Designing a nanobody against nicotinate (nicotinamide) nucleotide adenylyltransferase from Eubacteriales

Target sequence: MERAIVIIGGSFNPPTIAHMMLAEITKKQISANFVLFVPAKISYMMEWKQYQNSDILSDDIRIQALESMENEWLKIERCELDGIVSGTSYDTLNYIKNKYQTQRVYFAIGSDKLDEIPKWYNSEQLLNENKFIVIQRNNDDIQQLIQDSAFLKLHNESFIICDESDDSTQQISSTKVREAMDKGDYDEIKEMVPDSVYQIITNNIDIQKQDE

Starting nanobody, numbered sequentially along the chain like the target: QVQLVETGGGLVQTGGSLRLSCKASGRTSSIFLMGWFRQAPGKERDFVAKINWSSGSTTYADSVKGRFTISRDNASNMVYLLMNNLKPEDTAVYYCAALDEDDVGAGGGAFRPYWGQGTQVTVSS

Backbone model:
Amino acid sequence: MERAIVIIGGSFNPPTIAHMMLAEITKKQISANFVLFVPAKISYMMEWKQYQNSDILSDDIRIQALESMENEWLKIERCELDGIVSGTSYDTLNYIKNKYQTQRVYFAIGSDKLDEIPKWYNSEQLLNENKFIVIQRNNDDIQQLIQDSAFLKLHNESFIICDESDDSTQQISSTKVREAMDKGDYDEIKEMVPDSVYQIITNNIDIQKQDE
Amino acid sequence: QVQLVETGGGLVQTGGSLRLSCKASGRTSSIFLMGWFRQAPGKERDFVAKINWSSGSTTYADSVKGRFTISRDNASNMVYLLMNNLKPEDTAVYYCAALDEDDVGAGGGAFRPYWGQGTQVTVSS
């Protein structure tokens, strides 16, 4: 049987233990061989030219942090970051199927994205050709959200509702890590990121404080 | 989806003050940055100010520094632009903008912009 791959996209600004837990949960859900983290490219930020490091970590820091999390079943796919693909989910998933020589690709999304899917590039074909693992966000009733949308309802078989809940992912986010970085609360940071990520991002805090 | 609605535009004399407001509604839990842009007739849309939604850190275009102040009220999902010492060159349609950050499941991009409909500000001589 072909290898099965879970795709987890996001900003990873920075990556957190919540991302690691979601990789573990989704890998288990479909008995996948690998999980790919696919970091987003920042290039659409041209209109917001005056963003700062405290808003968005650099590509180099984000990728260093992600690479520190790699293991035998968790890998980083740079195709969006390196501009190899357009950044639409349709193009990213087709690239990954070709690169990894498998059709068994599962895209993990938060339930908060369900109502946006109809507006995604080539959304009908995307749903026809791919499976989605849906993770509960904001106490959403995922089955109800699918049934309430005429478009999503027609593609009900494309969705796999993730069985496991994980209270730690509700308390941990990249936004909370960046808040703790702004406050210099190293203890809070350490509770929310893997040890290797902690070392990478706190080195950047120390450099910035010295420059002020 | 996120919807943005601006209010507070109008006609004001040179040297006057005006306060713009923007209400964010819909699925606002992942809003990362909010800000203001403006577009004068025949010109491209220009950055005015932004605020980091969680930290409150602010950034301003050079042309408005010291005159304009951006602020936020996270509880009501409001962002404000207080404009003091207005000049005729500040005449424009002002747009509220939000940037959404996706921590998980980046369908169609991890950093999504949303725009309001705009509100007219006119500064008379």
């Amino acid at each position: 049987m072909e290898r099965a791959i879970v795709i987890i996209g996001g900003s990873f600004n920075p990556p957190t233990i919540a991302h690691m837990m979601l990789a573990e949960i989704t890998k288990k859900q479909i008995s996948a061989n690998f999980v790919l983290f696919v970091p987003a490219k920042i290039s659409y930020m041209m209109e917001w030219k005056q963003y700062q490091n405290s808003d968005i970590l650099s590509d180099d820091i984000r990728i260093q942090a992600l690479e520190s999390m790699e293991n035998e079943w968790l890998k980083i796919e740079r195709c969006e970051l390196d501009g190899i693909v357009s950044g639409t989910s349709y193009d990213t998933l087709n690239y990954i199927k070709n690169k990894y020589q498998t059709q068994r690709v599962y895209f993990a999304i938060g339930s908060d994205k369900l109502d946006e899917i109809p507006k995604w590039y080539n959304s009908e074909q995307l749903l026809n050709e791919n499976k989605f693992i849906v993770i509960q966000r904001n106490n959403d009733d995922i089955q109800q959200l699918i049934q309430d949308s005429a478009f999503l309802k027609l593609h009900n078989e494309s969705f796999i509702i993730c069985d496991e809940s994980d209270d730690s992912t509700q308390q941990i986010s990249s936004t909370k890590v960046r808040e703790a970085m702004d406050k210099g609360d190293y203890d809070e940071i350490k509770e929310m990121v893997p040890d290797s990520v902690y070392q990478i991002i706190t080195n950047n805090i120390d450099i910035q404080k010295q420059d002020e | 989806q996120v919807q943005l609605v601006e209010t507070g535009g109008g006609l004001v004399q040179t040297g006057g003050s005006l306060r713009l407001s923007c209400k964010a509604s819909g699925r606002t839990s992942s809003i990362f940055l909010m800000g203001w842009f403006r577009q004068a007739p025949g010109k491209e849309r220009d950055f005015v100010a932004k605020i980091n939604w969680s930290s409150g850190s602010t950034t301003y275009a050079d042309s408005v520094k010291g005159r304009f102040t951006i602020s936020r009220d996270n509880a009501s999902n409001m962002v404000y632009l207080l404009m003091n010492n207005l000049k005729p060159e500040d005449t424009a349609v002002y747009y509220c903008a939000a940037l959404d950050e996706d921590d998980v499941g980046a369908g169609g991009g991890a950093f999504r912009p949303y725009w309001g409909q705009g509100t007219q500000v006119t500064v008379s001589s």

All structures and binding outcomes here are computer predictions, not measurements.

1. Binder Phe111, in CDR3, rests against the target's Ser11, Ile42, Tyr44, Met45 and Ile56. What is your call on Phe111 to Trp: keep, cut, or indifferent? Result: Keep; predicted binding improves, and this becomes the parent sequence. Trp trades Tyr44 for Ala40 and retains the rest. Its larger ring probably fills this mostly nonpolar pocket better.

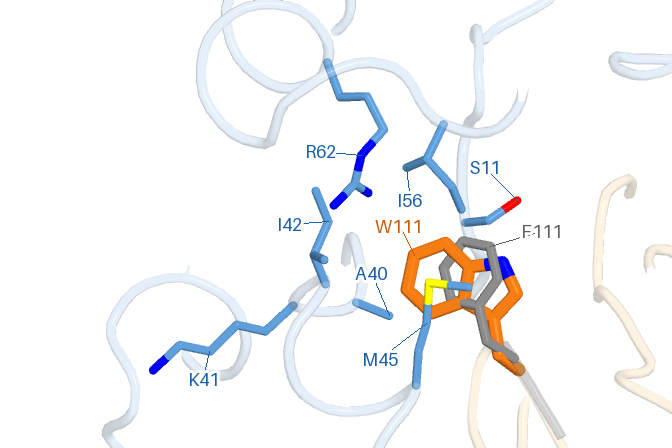
Phe111 to Trp near target Ile42, Met45 and Ile56, with the old side chain gray, the new orange and target residues blue. Only one of the repeated predictions is pictured each time, with dashes for its possible hydrogen bonds; the description keeps to bonds found in a majority of the models.

2. In CDR3, Gly105 grazes the target's Gly9 and Ala108 through Gly110, Trp111 occupies its pocket, and Pro113 skims target Trp48. Would Gly105 to Leu, Trp111 to Leu and Pro113 to Asn leave binding unaffected? Result: No, predicted binding drops. The variant cannot be placed reliably. Losing the large ring may matter, but the substitutions cannot be judged separately.

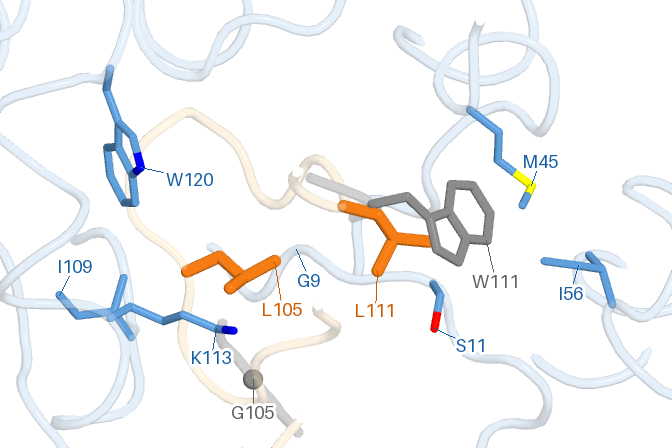
Gly105 to Leu and Trp111 to Leu, overlaid on the parent's pose near target Gly9, Met45 and Ile109.

3. Binder Ser30 (CDR1) has no lasting contact, Ser54 (CDR2) touches target Glu179, and Arg112 (CDR3) lies against target Glu116, near the like-charged Lys113. With Ser30 to Met, Ser54 to Ile and Arg112 to Ser, does the variant bind less well than the parent sequence? Result: Yes, it is predicted to bind less well. Its placement is too uncertain for contacts to explain why.

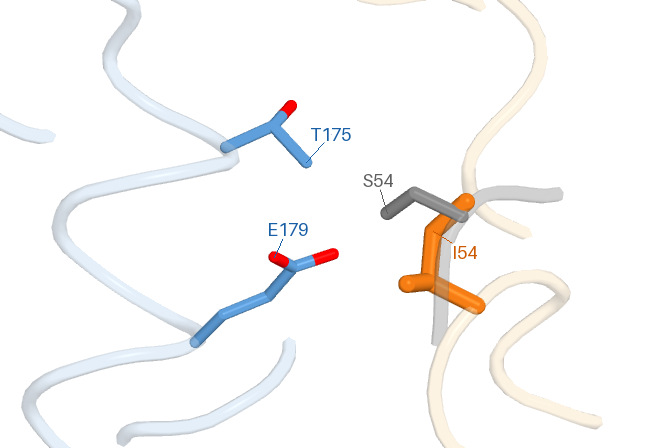
Ser54 to Ile beside target Thr175 and Glu179.

4. In CDR3, Ala98 brushes target Trp48, Val104 touches target Leu22, and Gly105 still makes only glancing contact. Which way does binding move with Ala98 to Met, Val104 to Gly and Gly105 to Leu? Result: Upward; predicted binding improves, and all three enter the parent sequence. Met98 remains peripheral, while the Gly104 backbone hydrogen-bonds to target Arg137. Leu105 nestles among the target's Leu22, Ala108, Ile109, Ile135 and Arg137, with backbone hydrogen bonds to Gly9 and Gly110. Moving bulk one position along may fill this cavity better, though no substitution is isolated.

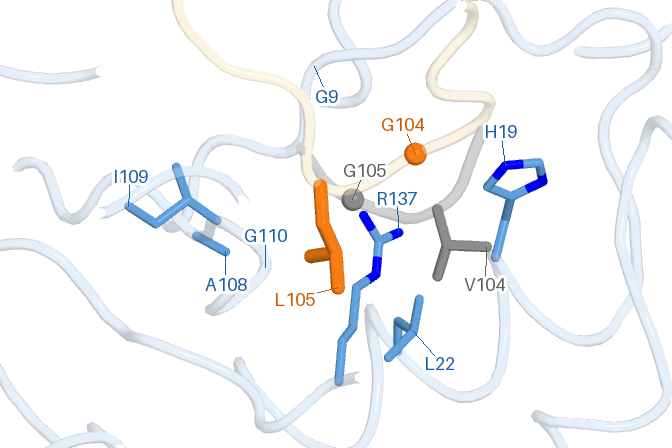
Val104 to Gly and Gly105 to Leu near target Leu22, Ile109 and Arg137.

5. Binder Ser29 (CDR1) hydrogen-bonds to target Asp112. Binder Asp102 (CDR3) also lies near that acid and forms salt bridges with target Lys113 and Arg137, while Leu105 fills its cavity. Keep, cut, or indifferent on Ser29 to Gly, Asp102 to Ser and Leu105 to Met? Result: Indifferent; predicted binding is about flat, and the parent sequence stays. Gly29 loses its contact, Ser102 hydrogen-bonds to Lys113, and Met105 shifts toward Lys113. Relieving repulsion with Asp112 might offset the lost contacts.

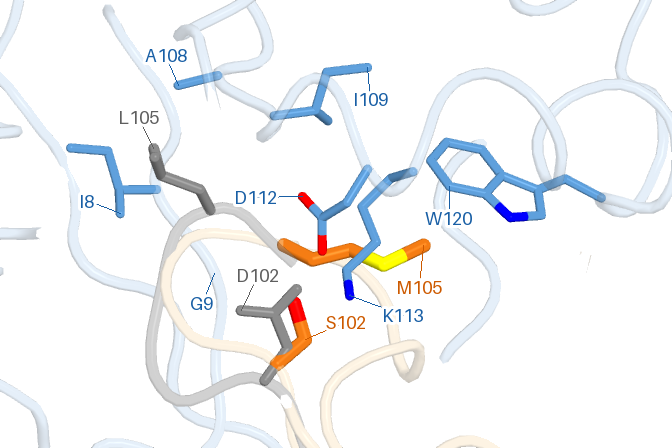
Leu105 to Met and Asp102 to Ser near target Gly9, Asp112 and Lys113.

6. Binder Leu33 (CDR1) lies against target Trp48 and Asp55, Thr59 (CDR2) grazes target Gln50, and Gly104 bonds to target Arg137. Is it true that Leu33 to Arg, Thr59 to Pro and Gly104 to Ala would leave binding unaffected? Result: No, predicted binding falls sharply, and no dependable pose emerges. Arginine could disturb the nonpolar contact with Trp48, or proline distort the backbone, but neither is tested alone.

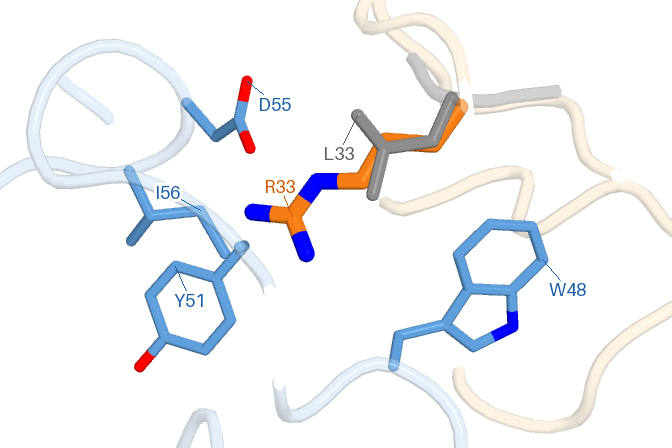
Leu33 to Arg, overlaid on the parent's pose near target Trp48 and Asp55.

7. Binder Gly108, in CDR3, makes a backbone hydrogen bond to target Ser89. Does the Gly108 to Glu variant bind less well than the parent sequence? Result: No, it is predicted to bind better and becomes the parent sequence. Glu108 lies along target Thr88 and Trp120 and hydrogen-bonds to the backbones of Ser89 and Tyr121. Its carboxylate probably reaches backbone donors that glycine cannot.

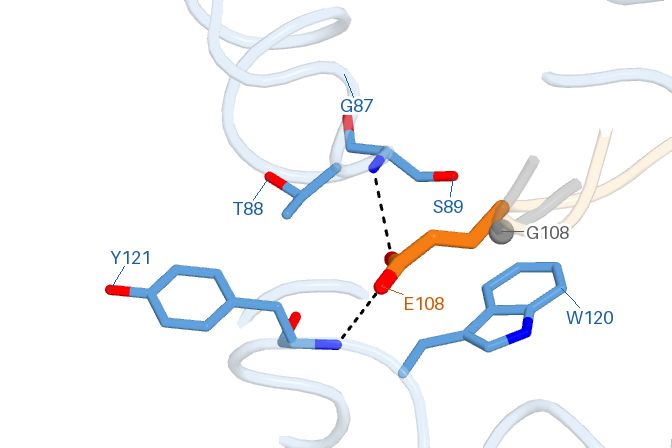
Gly108 to Glu among target Thr88, Ser89, Trp120 and Tyr121.

8. Binder Asp102 now touches target Gly10 and hydrogen-bonds to Ser11 and, through its backbone, Arg137. Which way does Asp102 to Tyr move binding? Result: Downward; predicted binding deteriorates. Tyr keeps a backbone bond to Ser11 but leaves Gly10 and Arg137 for target Asp112 and Lys113. Since serine was tolerated in trial 5, bulk is a likelier problem than lost charge.

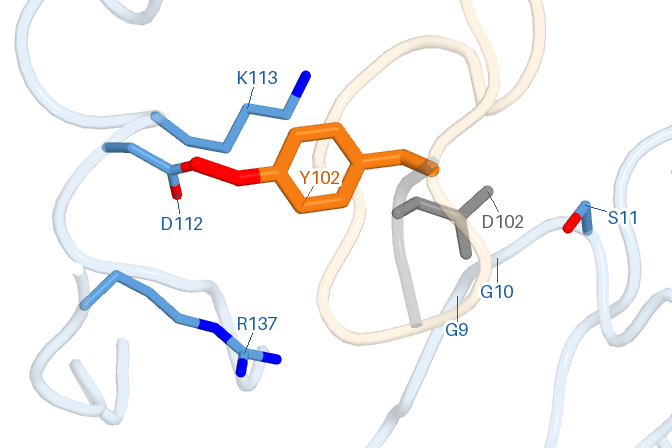
Asp102 to Tyr near target Ser11, Asp112, Lys113 and Arg137.

9. The backbone of binder Gly104 now hydrogen-bonds to target His19. What is your call on Gly104 to Ile: keep, cut, or indifferent? Result: Cut; predicted binding worsens. Ile touches target His19 and Leu22 but loses the hydrogen bond. With leucine next door, the loop may need glycine's small size and flexibility.

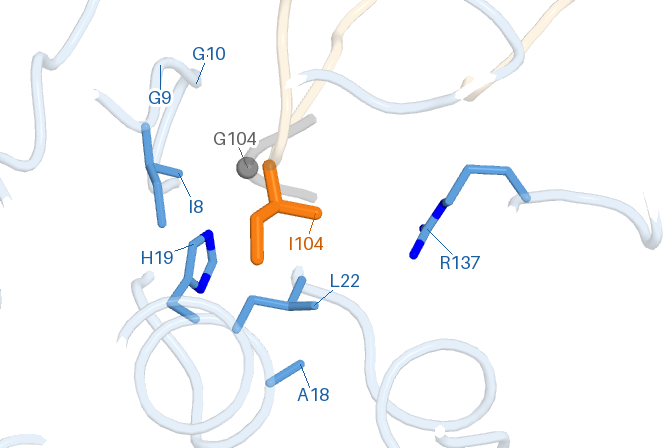
Gly104 to Ile beside target His19 and Leu22.

10. Binder Phe32, in CDR1, contacts the target's Asp55, Ile56 and Arg178. Would Phe32 to Leu leave binding unaffected? Result: No, predicted binding drops. Leu retains only Ile56. The broad aromatic ring probably spans a surface that leucine cannot cover.

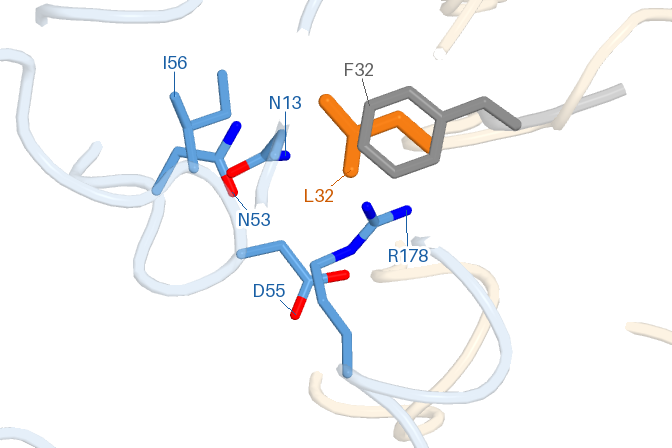
Phe32 to Leu near target Asp55, Ile56 and Arg178.

11. Binder Phe32 holds those same contacts, Ala106 (CDR3) skims the target around Gly9 and Phe107, and Trp111 touches target Ser11, Asn13, Lys41, Ile42, Met45 and Ile56. Do Phe32 to Leu, Ala106 to Gly and Trp111 to Phe together bind less well than the parent sequence? Result: Yes, far less well in the prediction. Leu32 again keeps only Ile56, and Gly106 makes scant contact. Phe111 gains target Arg62 but loses Asn13, Lys41 and Met45. Trials 1 and 10 suggest that the costs at 111 and 32 accumulate; the share of Gly106 is unknown.

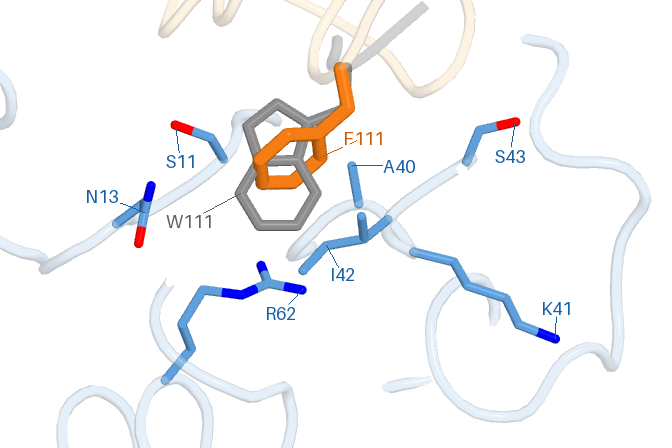
Trp111 to Phe near target Ser11, Ile42 and Arg62.

12. Binder Trp111 sits against target Ile42, Met45 and Ile56. In which direction does Trp111 to Lys shift binding? Result: Downward; predicted binding weakens. Lys moves to target Ala40 and Tyr44, forms a salt bridge with Glu80 and hydrogen-bonds to the Gly87 backbone. These contacts apparently cannot repay vacating the nonpolar pocket.

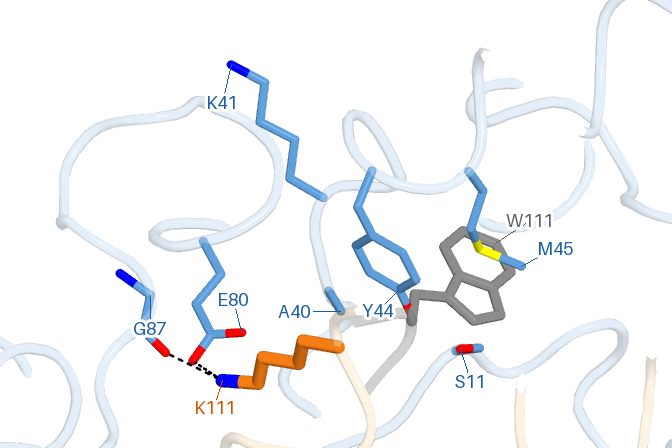
Trp111 to Lys near target Tyr44, Glu80 and Gly87.

13. Binder Ser54 now hydrogen-bonds to target Glu179. Keep, cut, or indifferent on Ser54 to His? Result: Indifferent; predicted binding is about the same, and serine stays. His gives up Glu179 and leans on target Thr175, suggesting that the hydrogen bond is replaceable.

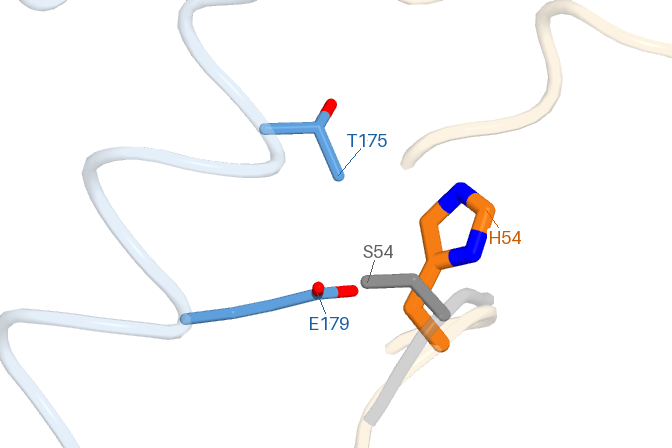
Ser54 to His beside target Thr175 and Glu179.

14. Binder Leu105 sits among target Leu22, Ile109, Ile135 and Arg137, with a backbone hydrogen bond to Gly110. Is it true that Leu105 to Phe would leave binding unaffected? Result: No, predicted binding declines. Phe touches the same residues but loses the backbone bond. A rigid ring may fit less comfortably than the leucine or methionine chain.

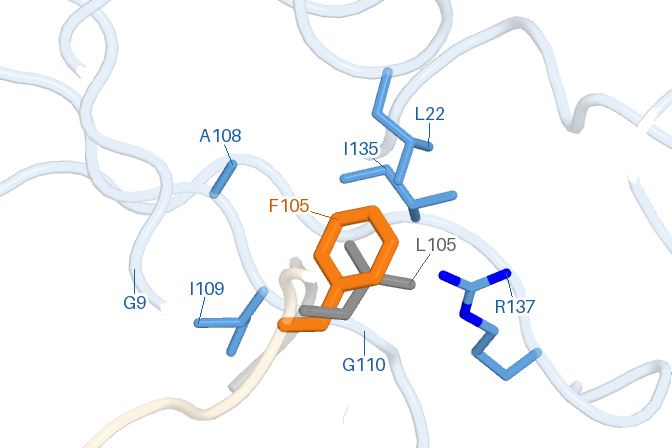
Leu105 to Phe among target Leu22, Ile109, Gly110 and Ile135.

15. Binder Leu105 still occupies that cavity, between target Leu22, Ile135 and Arg137. Does the Leu105 to Glu variant bind less well than the parent sequence? Result: Yes, predicted binding is much weaker. Glu forms a salt bridge with Arg137 but loses Leu22 and Ile135 and approaches the like-charged target Asp112. Burying a carboxylate here probably costs more than the bridge returns.

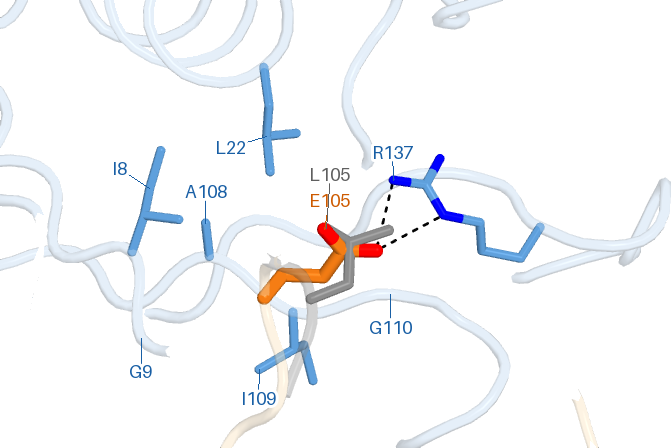
Leu105 to Glu near target Leu22, Ile109 and Arg137.

The best design is the one from trial 7, carrying Ala98 to Met, Val104 to Gly, Gly105 to Leu, Gly108 to Glu and Phe111 to Trp. It is predicted to bind far better than the starting nanobody, with moderate confidence in the modelled interface.

Final sequence: QVQLVETGGGLVQTGGSLRLSCKASGRTSSIFLMGWFRQAPGKERDFVAKINWSSGSTTYADSVKGRFTISRDNASNMVYLLMNNLKPEDTAVYYCAMLDEDDGLAGEGAWRPYWGQGTQVTVSS

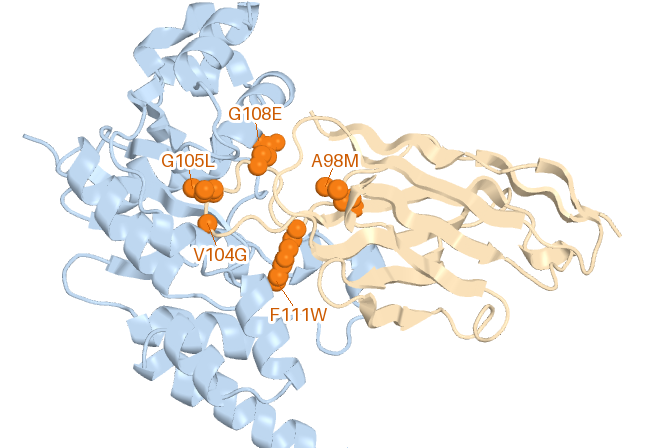
The final complex, with the target pale blue, the binder pale orange and the substituted side chains as orange spheres.

What does this target want? The predictions favor a CDR3 with tryptophan at 111 against target Ile42, Met45 and Ile56, leucine at 105 beside target Leu22 and Ile135, and glutamate at 108 reaching the target backbone at Ser89 and Tyr121. They also favor glycine at binder position 104, a small polar residue at 102, and phenylalanine at 32 in CDR1, while 54 accepts serine or histidine. They disfavor bulk at 102 or 104, smaller side chains at 32 or 111, an aromatic ring at 105, and charge at 105 or 111, even when it makes a salt bridge.